# A nanobody against the addiction module toxin RelE

The nanobody covers a RelE surface made of two helical stretches, the N-terminal strand and nearby loop residues, where greasy side chains lie among charged ones. This RelE comes from the Parcubacteria group, and the sequence may be one domain of it. Every structure and binding outcome here is computed, and none is measured.

Target: MEIIFLPVFKKEIDELPERIRKMAEKKLKIFLKDPFEKSLKTHKLKGNLNWMCFFWINRDYRIGFEIVNKKTVRLYYARIHDKMYKK

Starting nanobody: QVQLQESGGGLVQPGGSLRLSCAASGSLSILVTMGWYRQTPGNQRELVATIAINGITDYADSLKGRFTISRENAENTVYLQMNSLKPEDTAIYYCKYRELRPGFRLEDYWGQGTQVTVSS

Backbone model:
């Protein structure tokens, strides 16, 4: 699976607390093998953002992504859950 | 510091087969994608095949199922089995690895290329 990191994703990853960023690295490894692996709790966003999904870093933090096609995913955000619908 | 080394190229008659391999030296983290590209003089490099960490493959449409890509994760090695070779398959073949390094860094590595020549 090809993976594309958007500039905003890279910025948000760099702004995470170190503990959360390391957890995100572990989750991304699982995600690359199977985006719908059960522990990721992958879900679509609701409403007009339903073209985007998220998976859990932990209880509070999410990574937002788009499945572009069978071979490519695009990572948009790494932020607290409450901000997933904000730009 | 990763360096890629292709092997298995050479001269072969039409209808023959070759198996290319590519191995990495150095310490590697997560290899998201491994692949093969080829280039003829005066043209851009074109995709031949890729294989992802989850096993999903992608092939150039023009290869008509004659080529098979595979990867060996324990040795960080990618292979290209080329069957039913035709003169138009003559090119320099390059391997490419995409690594996800710690810190969410994507790194691309290219090999030096190996010549494949198909002629009678």
């Amino acid at each position: 699976m090809e993976i594309i990191f958007l500039p905003v994703f890279k910025k948000e990853i760099d702004e995470l607390p170190e503990r959360i960023r390391k957890m995100a690295e572990k989750k991304l490894k699982i995600f690359l093998k199977d985006p719908f692996e059960k522990s990721l709790k992958t879900h679509k966003l609701k409403g007009n953002l339903n073209w985007m999904c998220f998976f859990w870093i932990n209880r509070d933090y999410r990574i937002g992504f788009e499945i572009v096609n069978k071979k490519t995913v695009r990572l948009y955000y790494a932020r607290i859950h409450d901000k997933m619908y904000k730009k | 510091q990763v360096q890629l080394q292709e092997s298995g190229g050479g001269l072969v008659q039409p209808g023959g087969s070759l198996r290319l391999s590519c191995a990495a030296s150095g310490s590697l983290s997560i290899l998201v994608t491994m692949g093969w590209y080829r280039q003829t003089p005066g043209n851009q490099r074109e995709l031949v095949a890729t294989i992802a960490i989850n096993g999903i493959t992608d092939y150039a449409d023009s290869l008509k199922g004659r080529f098979t890509i595979s990867r060996e994760n324990a040795e960080n090695t990618v292979y290209l089995q080329m069957n039913s070779l035709k003169p138009e398959d003559t090119a320099i073949y390059y391997c490419k690895y995409r690594e996800l390094r710690p810190g969410f860094r994507l790194e691309d590595y290219w090999g030096q290329g190996t010549q494949v020549t198909v002629s009678s």

Numbering is sequential along each chain, not by an antibody scheme. All mutations are in the nanobody, and each round is compared with the baseline, the best design so far.

## Round 1

Q: What happens with Leu100→Pro/Gly103→Val in CDR3?

A: A large predicted loss, with no reliable pose. Leu100 rests on target Phe5 and Leu28, and the Gly103 backbone hydrogen-bonds to target Glu25. Both replacements restrict the backbone, which may distort the loop.

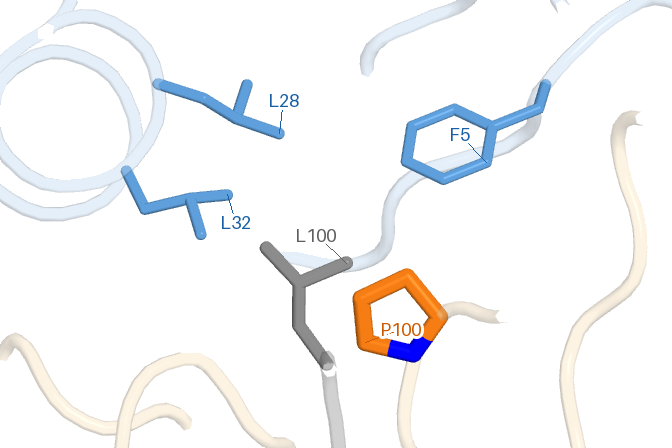
Leu100→Pro, laid onto the baseline pose, near target Phe5, Leu28 and Leu32, with the old side chain gray, the new orange and the target blue. These views use one predicted model apiece and draw its polar contacts as dashes; a bond that most other predictions lack is treated as absent in the text.

## Round 2

Q: How does Asn54→Leu/Leu100→Met, in CDR2 and CDR3, fare?

A: It is far inferior by the score, and its placement is uncertain. Leucine removes a polar amide beside target Lys33, while methionine puts a more flexible chain where Leu100 meets target Phe5 and Leu28. Either could be responsible.

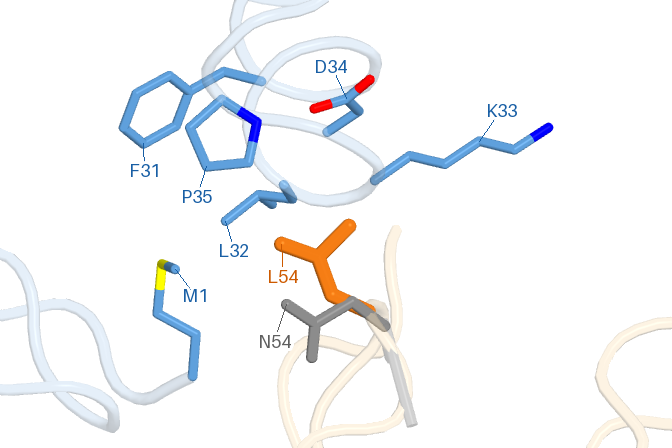
Asn54→Leu near target Met1, Leu32 and Lys33.

## Round 3

Q: What about Thr33→Arg/Arg98→Ile, in CDR1 and CDR3?

A: A predicted loss. The salt bridge from Arg98 to target Glu2 disappears, and Arg33, like the threonine, only grazes target Met1 and Glu2. Target Ile3 also trades binder Leu106 for Val32. The relocated charge apparently cannot replace the bridge.

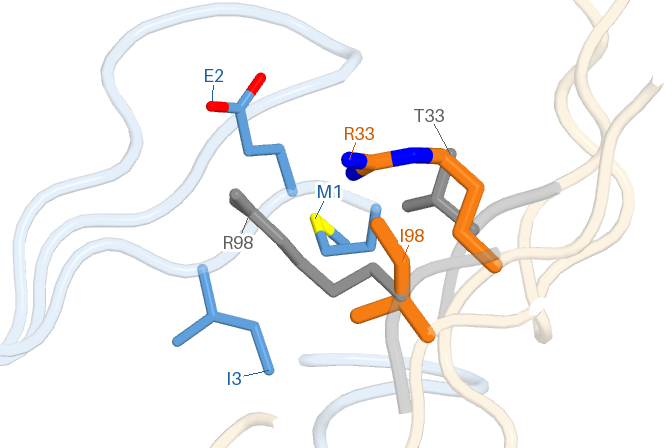
Thr33→Arg/Arg98→Ile near target Met1, Glu2 and Ile3.

## Round 4

Q: Where does Ile30→Leu/Asn54→Phe, in CDR1 and CDR2, lead?

A: To a large predicted loss, without a trustworthy pose. The original residues lie against target Lys29 and Lys33 respectively. A hydrophobic residue 54 again accompanies a loss, though never as the sole mutation.

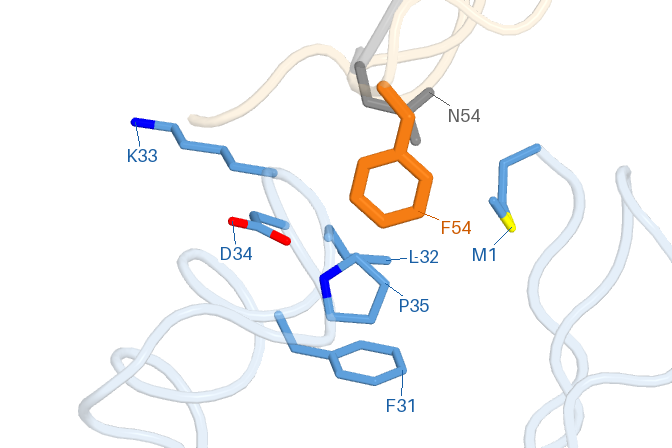
Asn54→Phe near target Met1, Leu32 and Lys33.

## Round 5

Q: What follows from Ile30→Phe/Ala52→Phe, in CDR1 and CDR2?

A: A large predicted gain, making this the baseline. Ile30 reaches only target Lys29, whereas Phe30 also covers Leu32 and Lys33. Phe52 extends alanine's contact with target Met1 to Glu2. Flat rings plausibly suit these spots because even lysine and glutamate have hydrocarbon stems to lie on.

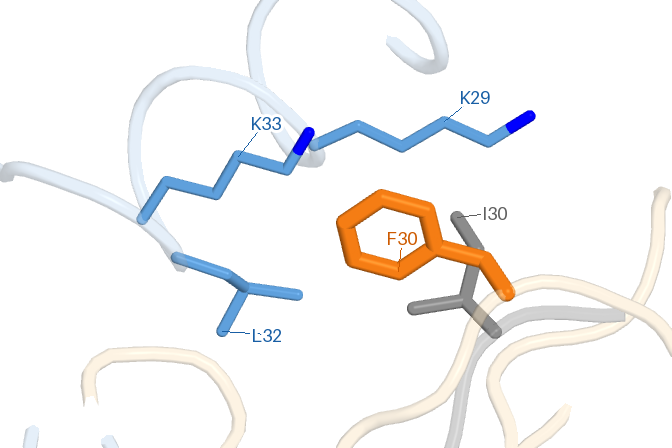
Ile30→Phe near target Lys29, Leu32 and Lys33.

## Round 6

Q: How does Thr33→Ser/Phe104→Val, in CDR1 and CDR3, compare?

A: It is superior by the score and carries forward. Val104 keeps target Phe5, Phe9, Ile13 and Glu25 but gives up Ala24 and Leu28. Ser33 drops a faint contact with target Glu2, and binder Leu100 loosens from target Phe5. These reduced contacts do not explain the gain.

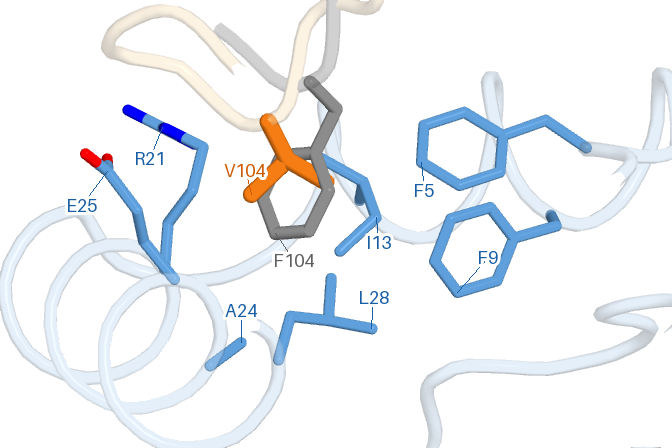
Phe104→Val among target Phe5, Phe9, Ile13, Ala24, Glu25 and Leu28.

## Round 7

Q: What comes of Phe52→Ala/Glu99→Asp, in CDR2 and CDR3?

A: The predicted loss is large. Ala52 keeps target Met1 but no longer reaches Glu2, and residue 99 has no lasting target contact in either form. Binder Gly103 loses its hydrogen bond to target Glu25, although Ile56 gains contact with target Lys71. The missing ring is a plausible cause.

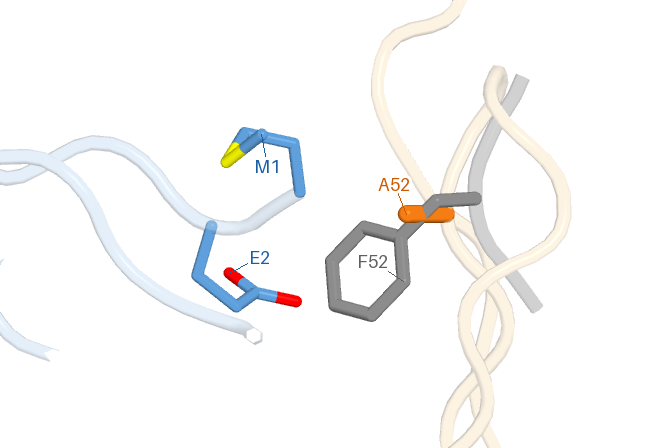
Phe52→Ala near target Met1 and Glu2.

## Round 8

Q: What does Leu31→Met/Glu99→Asp/Glu107→Ala, in CDR1 and CDR3, do?

A: It brings a predicted gain and becomes the baseline. None of these positions steadily touches the target, before or after. Binder Asn54 gains a hydrogen bond to the backbone of target Met1, so the effect may be indirect. Asp99 is tolerated here, which points toward Ala52 as the trouble in round 7.

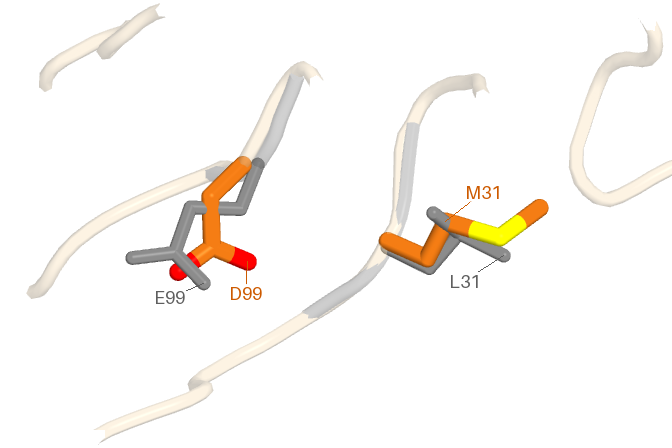
Leu31→Met/Glu99→Asp, with no target residue close enough to draw.

## Round 9

Q: And Phe30→Ile/Val104→Phe, restoring starting residues in CDR1 and CDR3?

A: By the score, this is far inferior. Ile30 retreats to target Lys29 alone. Phe104 adds target Arg21 and Ala24 to valine's contacts, which in this baseline include Leu28. Binder Leu100 regains target Phe5, but Val32 leaves target Leu32 and Arg105 loses a salt bridge to target Asp14. Wider coverage at 104 does not offset the other changes.

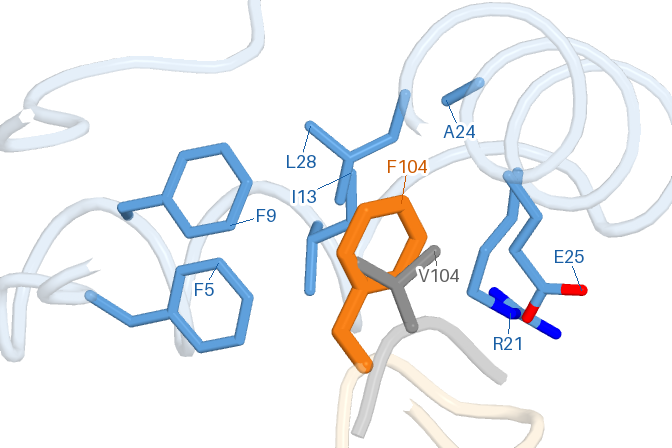
Val104→Phe among target Phe5, Phe9, Ile13, Arg21 and Ala24.

## Round 10

Q: What is the effect of Phe30→Ile/Leu100→Phe, in CDR1 and CDR3?

A: A large predicted loss. Phe100 settles against target Phe5, Glu25, Leu28, Lys29 and Leu32, which leucine only brushes. Ile30, however, again surrenders target Leu32 and Lys33. That shared mutation suggests the ring at 30 matters, though it is never changed alone.

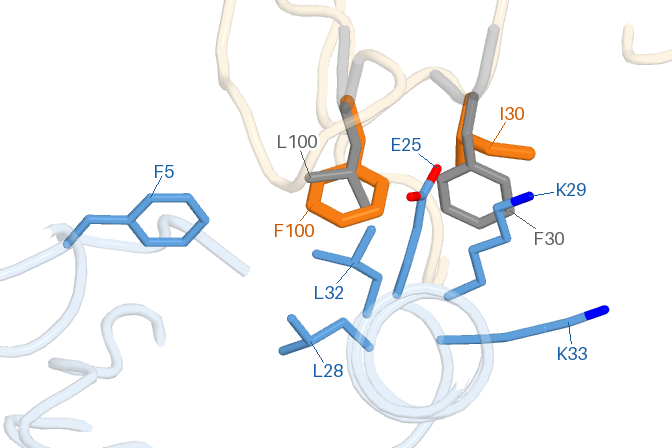
Phe30→Ile/Leu100→Phe near target Phe5, Leu28, Lys29, Leu32 and Lys33.

## Round 11

Q: How does CDR3 respond to Arg98→Ser/Leu100→Thr?

A: With a large predicted loss and no dependable pose. Serine cannot form arginine's salt bridge to target Glu2, and threonine puts a shorter, more polar group beside target Phe5 and Leu28. Both could contribute.

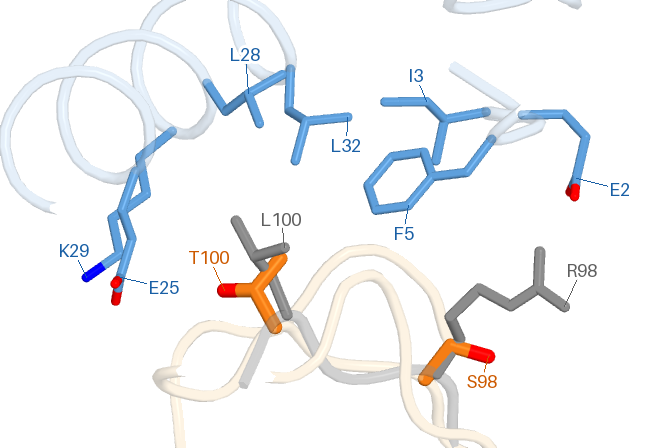
Arg98→Ser/Leu100→Thr, laid onto the baseline pose, near target Glu2, Phe5 and Leu28.

## Round 12

Q: What results from Ile53→Met/Asp58→Asn/Arg98→Ser, in CDR2 and CDR3?

A: The variant is far inferior by the score. Met53 keeps target Lys33 but loses Leu32. Asn58 still touches target Lys71, with a hydrogen bond replacing the salt bridge, and Ser98 lets go of target Glu2. Removing two charge pairs probably costs much, but the three effects cannot be separated.

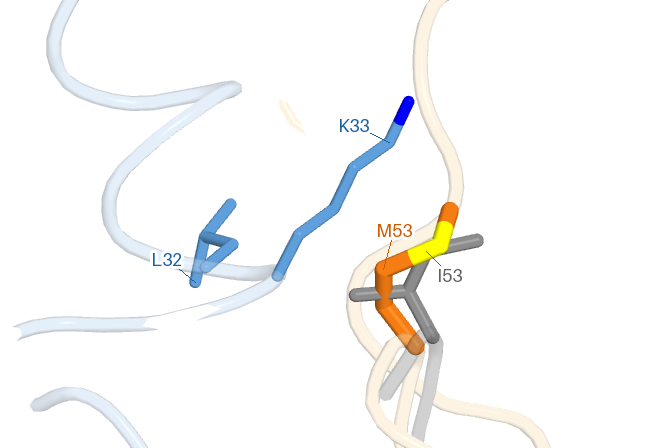
Ile53→Met near target Leu32 and Lys33.

## Round 13

Q: What does Phe30→Leu/Val32→Met do in CDR1?

A: It gives a large predicted loss, leaving the pose unresolved. Both original residues lean on target Leu32, with Phe30 also spanning Lys29 and Lys33. Leucine may cover too little of this patch, or the longer methionine may crowd it.

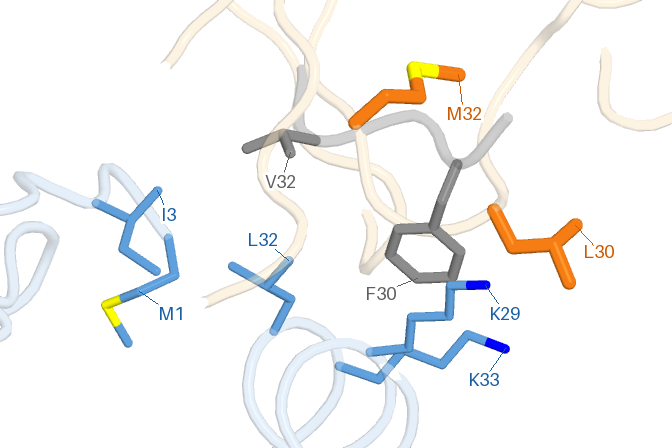
Phe30→Leu/Val32→Met, laid onto the baseline pose, near target Lys29, Leu32 and Lys33.

## Round 14

Q: Where does Asp58→Tyr/Leu100→Val, in CDR2 and CDR3, stand?

A: It is far inferior by the score. Tyr58 touches target Lys71 without the salt bridge, and Val100 loses leucine's light contacts. The nanobody shifts, parting Val32 from target Leu32 and breaking the hydrogen bond from Asn54 to target Met1. Packing alone may not replace the charge at 58.

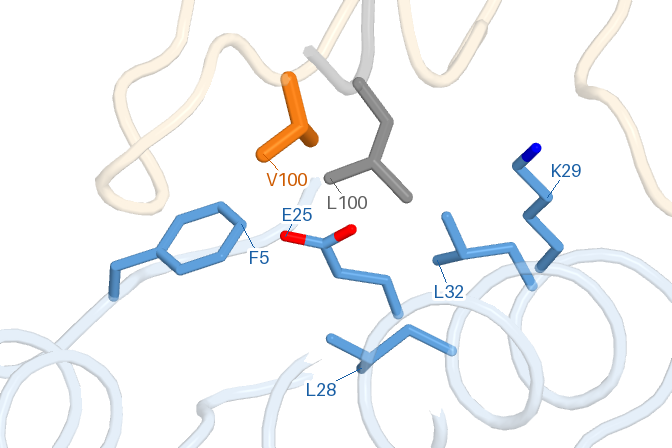
Leu100→Val near target Phe5, Glu25, Leu28, Lys29 and Leu32.

## Round 15

Q: What happens in CDR3 with Leu100→Asn/Pro102→Leu?

A: A large loss is predicted, and no convincing pose emerges. Leu100 skims a partly greasy patch, and Pro102 just grazes target Glu25. Such light contacts explain little, so a change in loop shape is a possible cause.

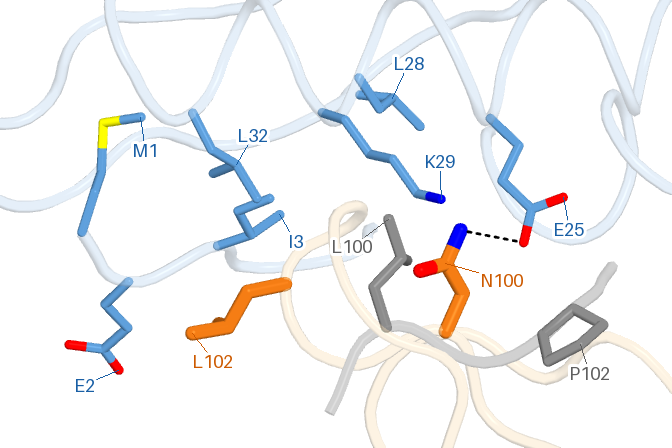
Leu100→Asn/Pro102→Leu near target Glu25, Leu28, Lys29 and Leu32.

## Round 16

Q: How does Phe52→Leu/Leu106→Asn, in CDR2 and CDR3, turn out?

A: As a large predicted loss, with placement in doubt. It removes the ring over target Met1 and Glu2 and puts a polar amide where Leu106 meets target Ile3 and Phe5. Either could weaken the modelled grip on the N-terminal segment.

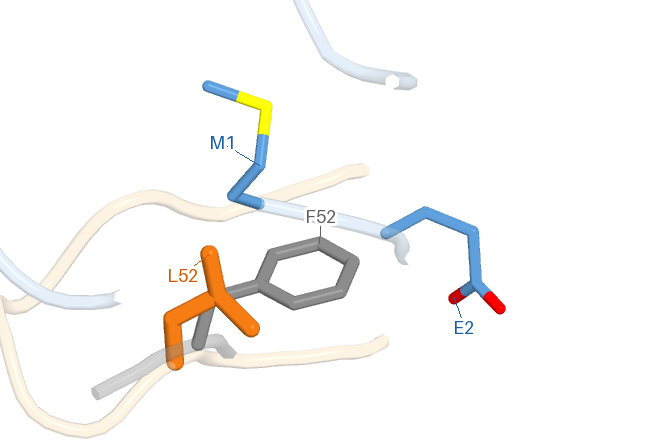
Phe52→Leu, laid onto the baseline pose, near target Met1 and Glu2.

## What the predictions favor

The best design comes from round 8 and carries Ile30→Phe/Leu31→Met/Thr33→Ser/Ala52→Phe/Glu99→Asp/Phe104→Val/Glu107→Ala. It is far superior to the start by the score, with a confidently predicted interface.

Final nanobody: QVQLQESGGGLVQPGGSLRLSCAASGSLSFMVSMGWYRQTPGNQRELVATIFINGITDYADSLKGRFTISRENAENTVYLQMNSLKPEDTAIYYCKYRDLRPGVRLADYWGQGTQVTVSS

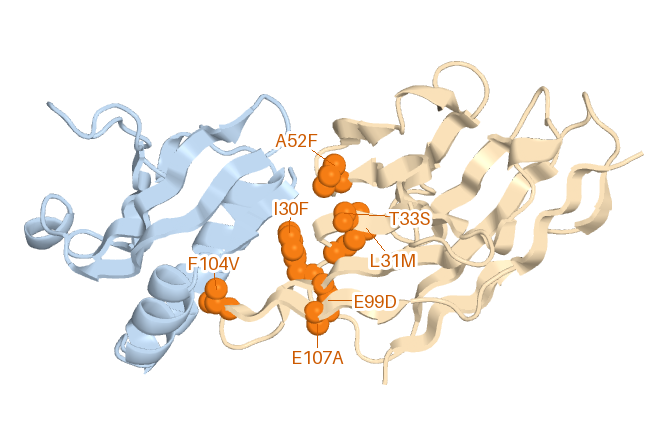
The final complex, with the target pale blue, the nanobody pale orange and side chains that differ from the start as orange spheres.

The predictions favor aromatic rings at binder position 30, across target Lys29, Leu32 and Lys33, and at 52, over target Met1 and Glu2. Branched hydrophobic residues supply much of the remaining packing: Val32 and Ile53 on target Leu32, Val104 on target Phe5, Phe9 and Ile13, and Leu106 on target Ile3 and Phe5.

They also favor matched charges, with binder Arg98, Asp58 and Arg105 paired to target Glu2, Lys71 and Asp14 respectively. Binder Asn54 hydrogen-bonds to the target Met1 backbone, while the Gly103 and Thr57 backbones bond to target Glu25 and Lys71.

Since mutations always come in groups, each preference is an inference. The predictions argue against shrinking either ring, removing the charge at 58 or 98, making 54 hydrophobic or 106 polar, and replacing Leu100, whose light contacts may belie a role in shaping CDR3.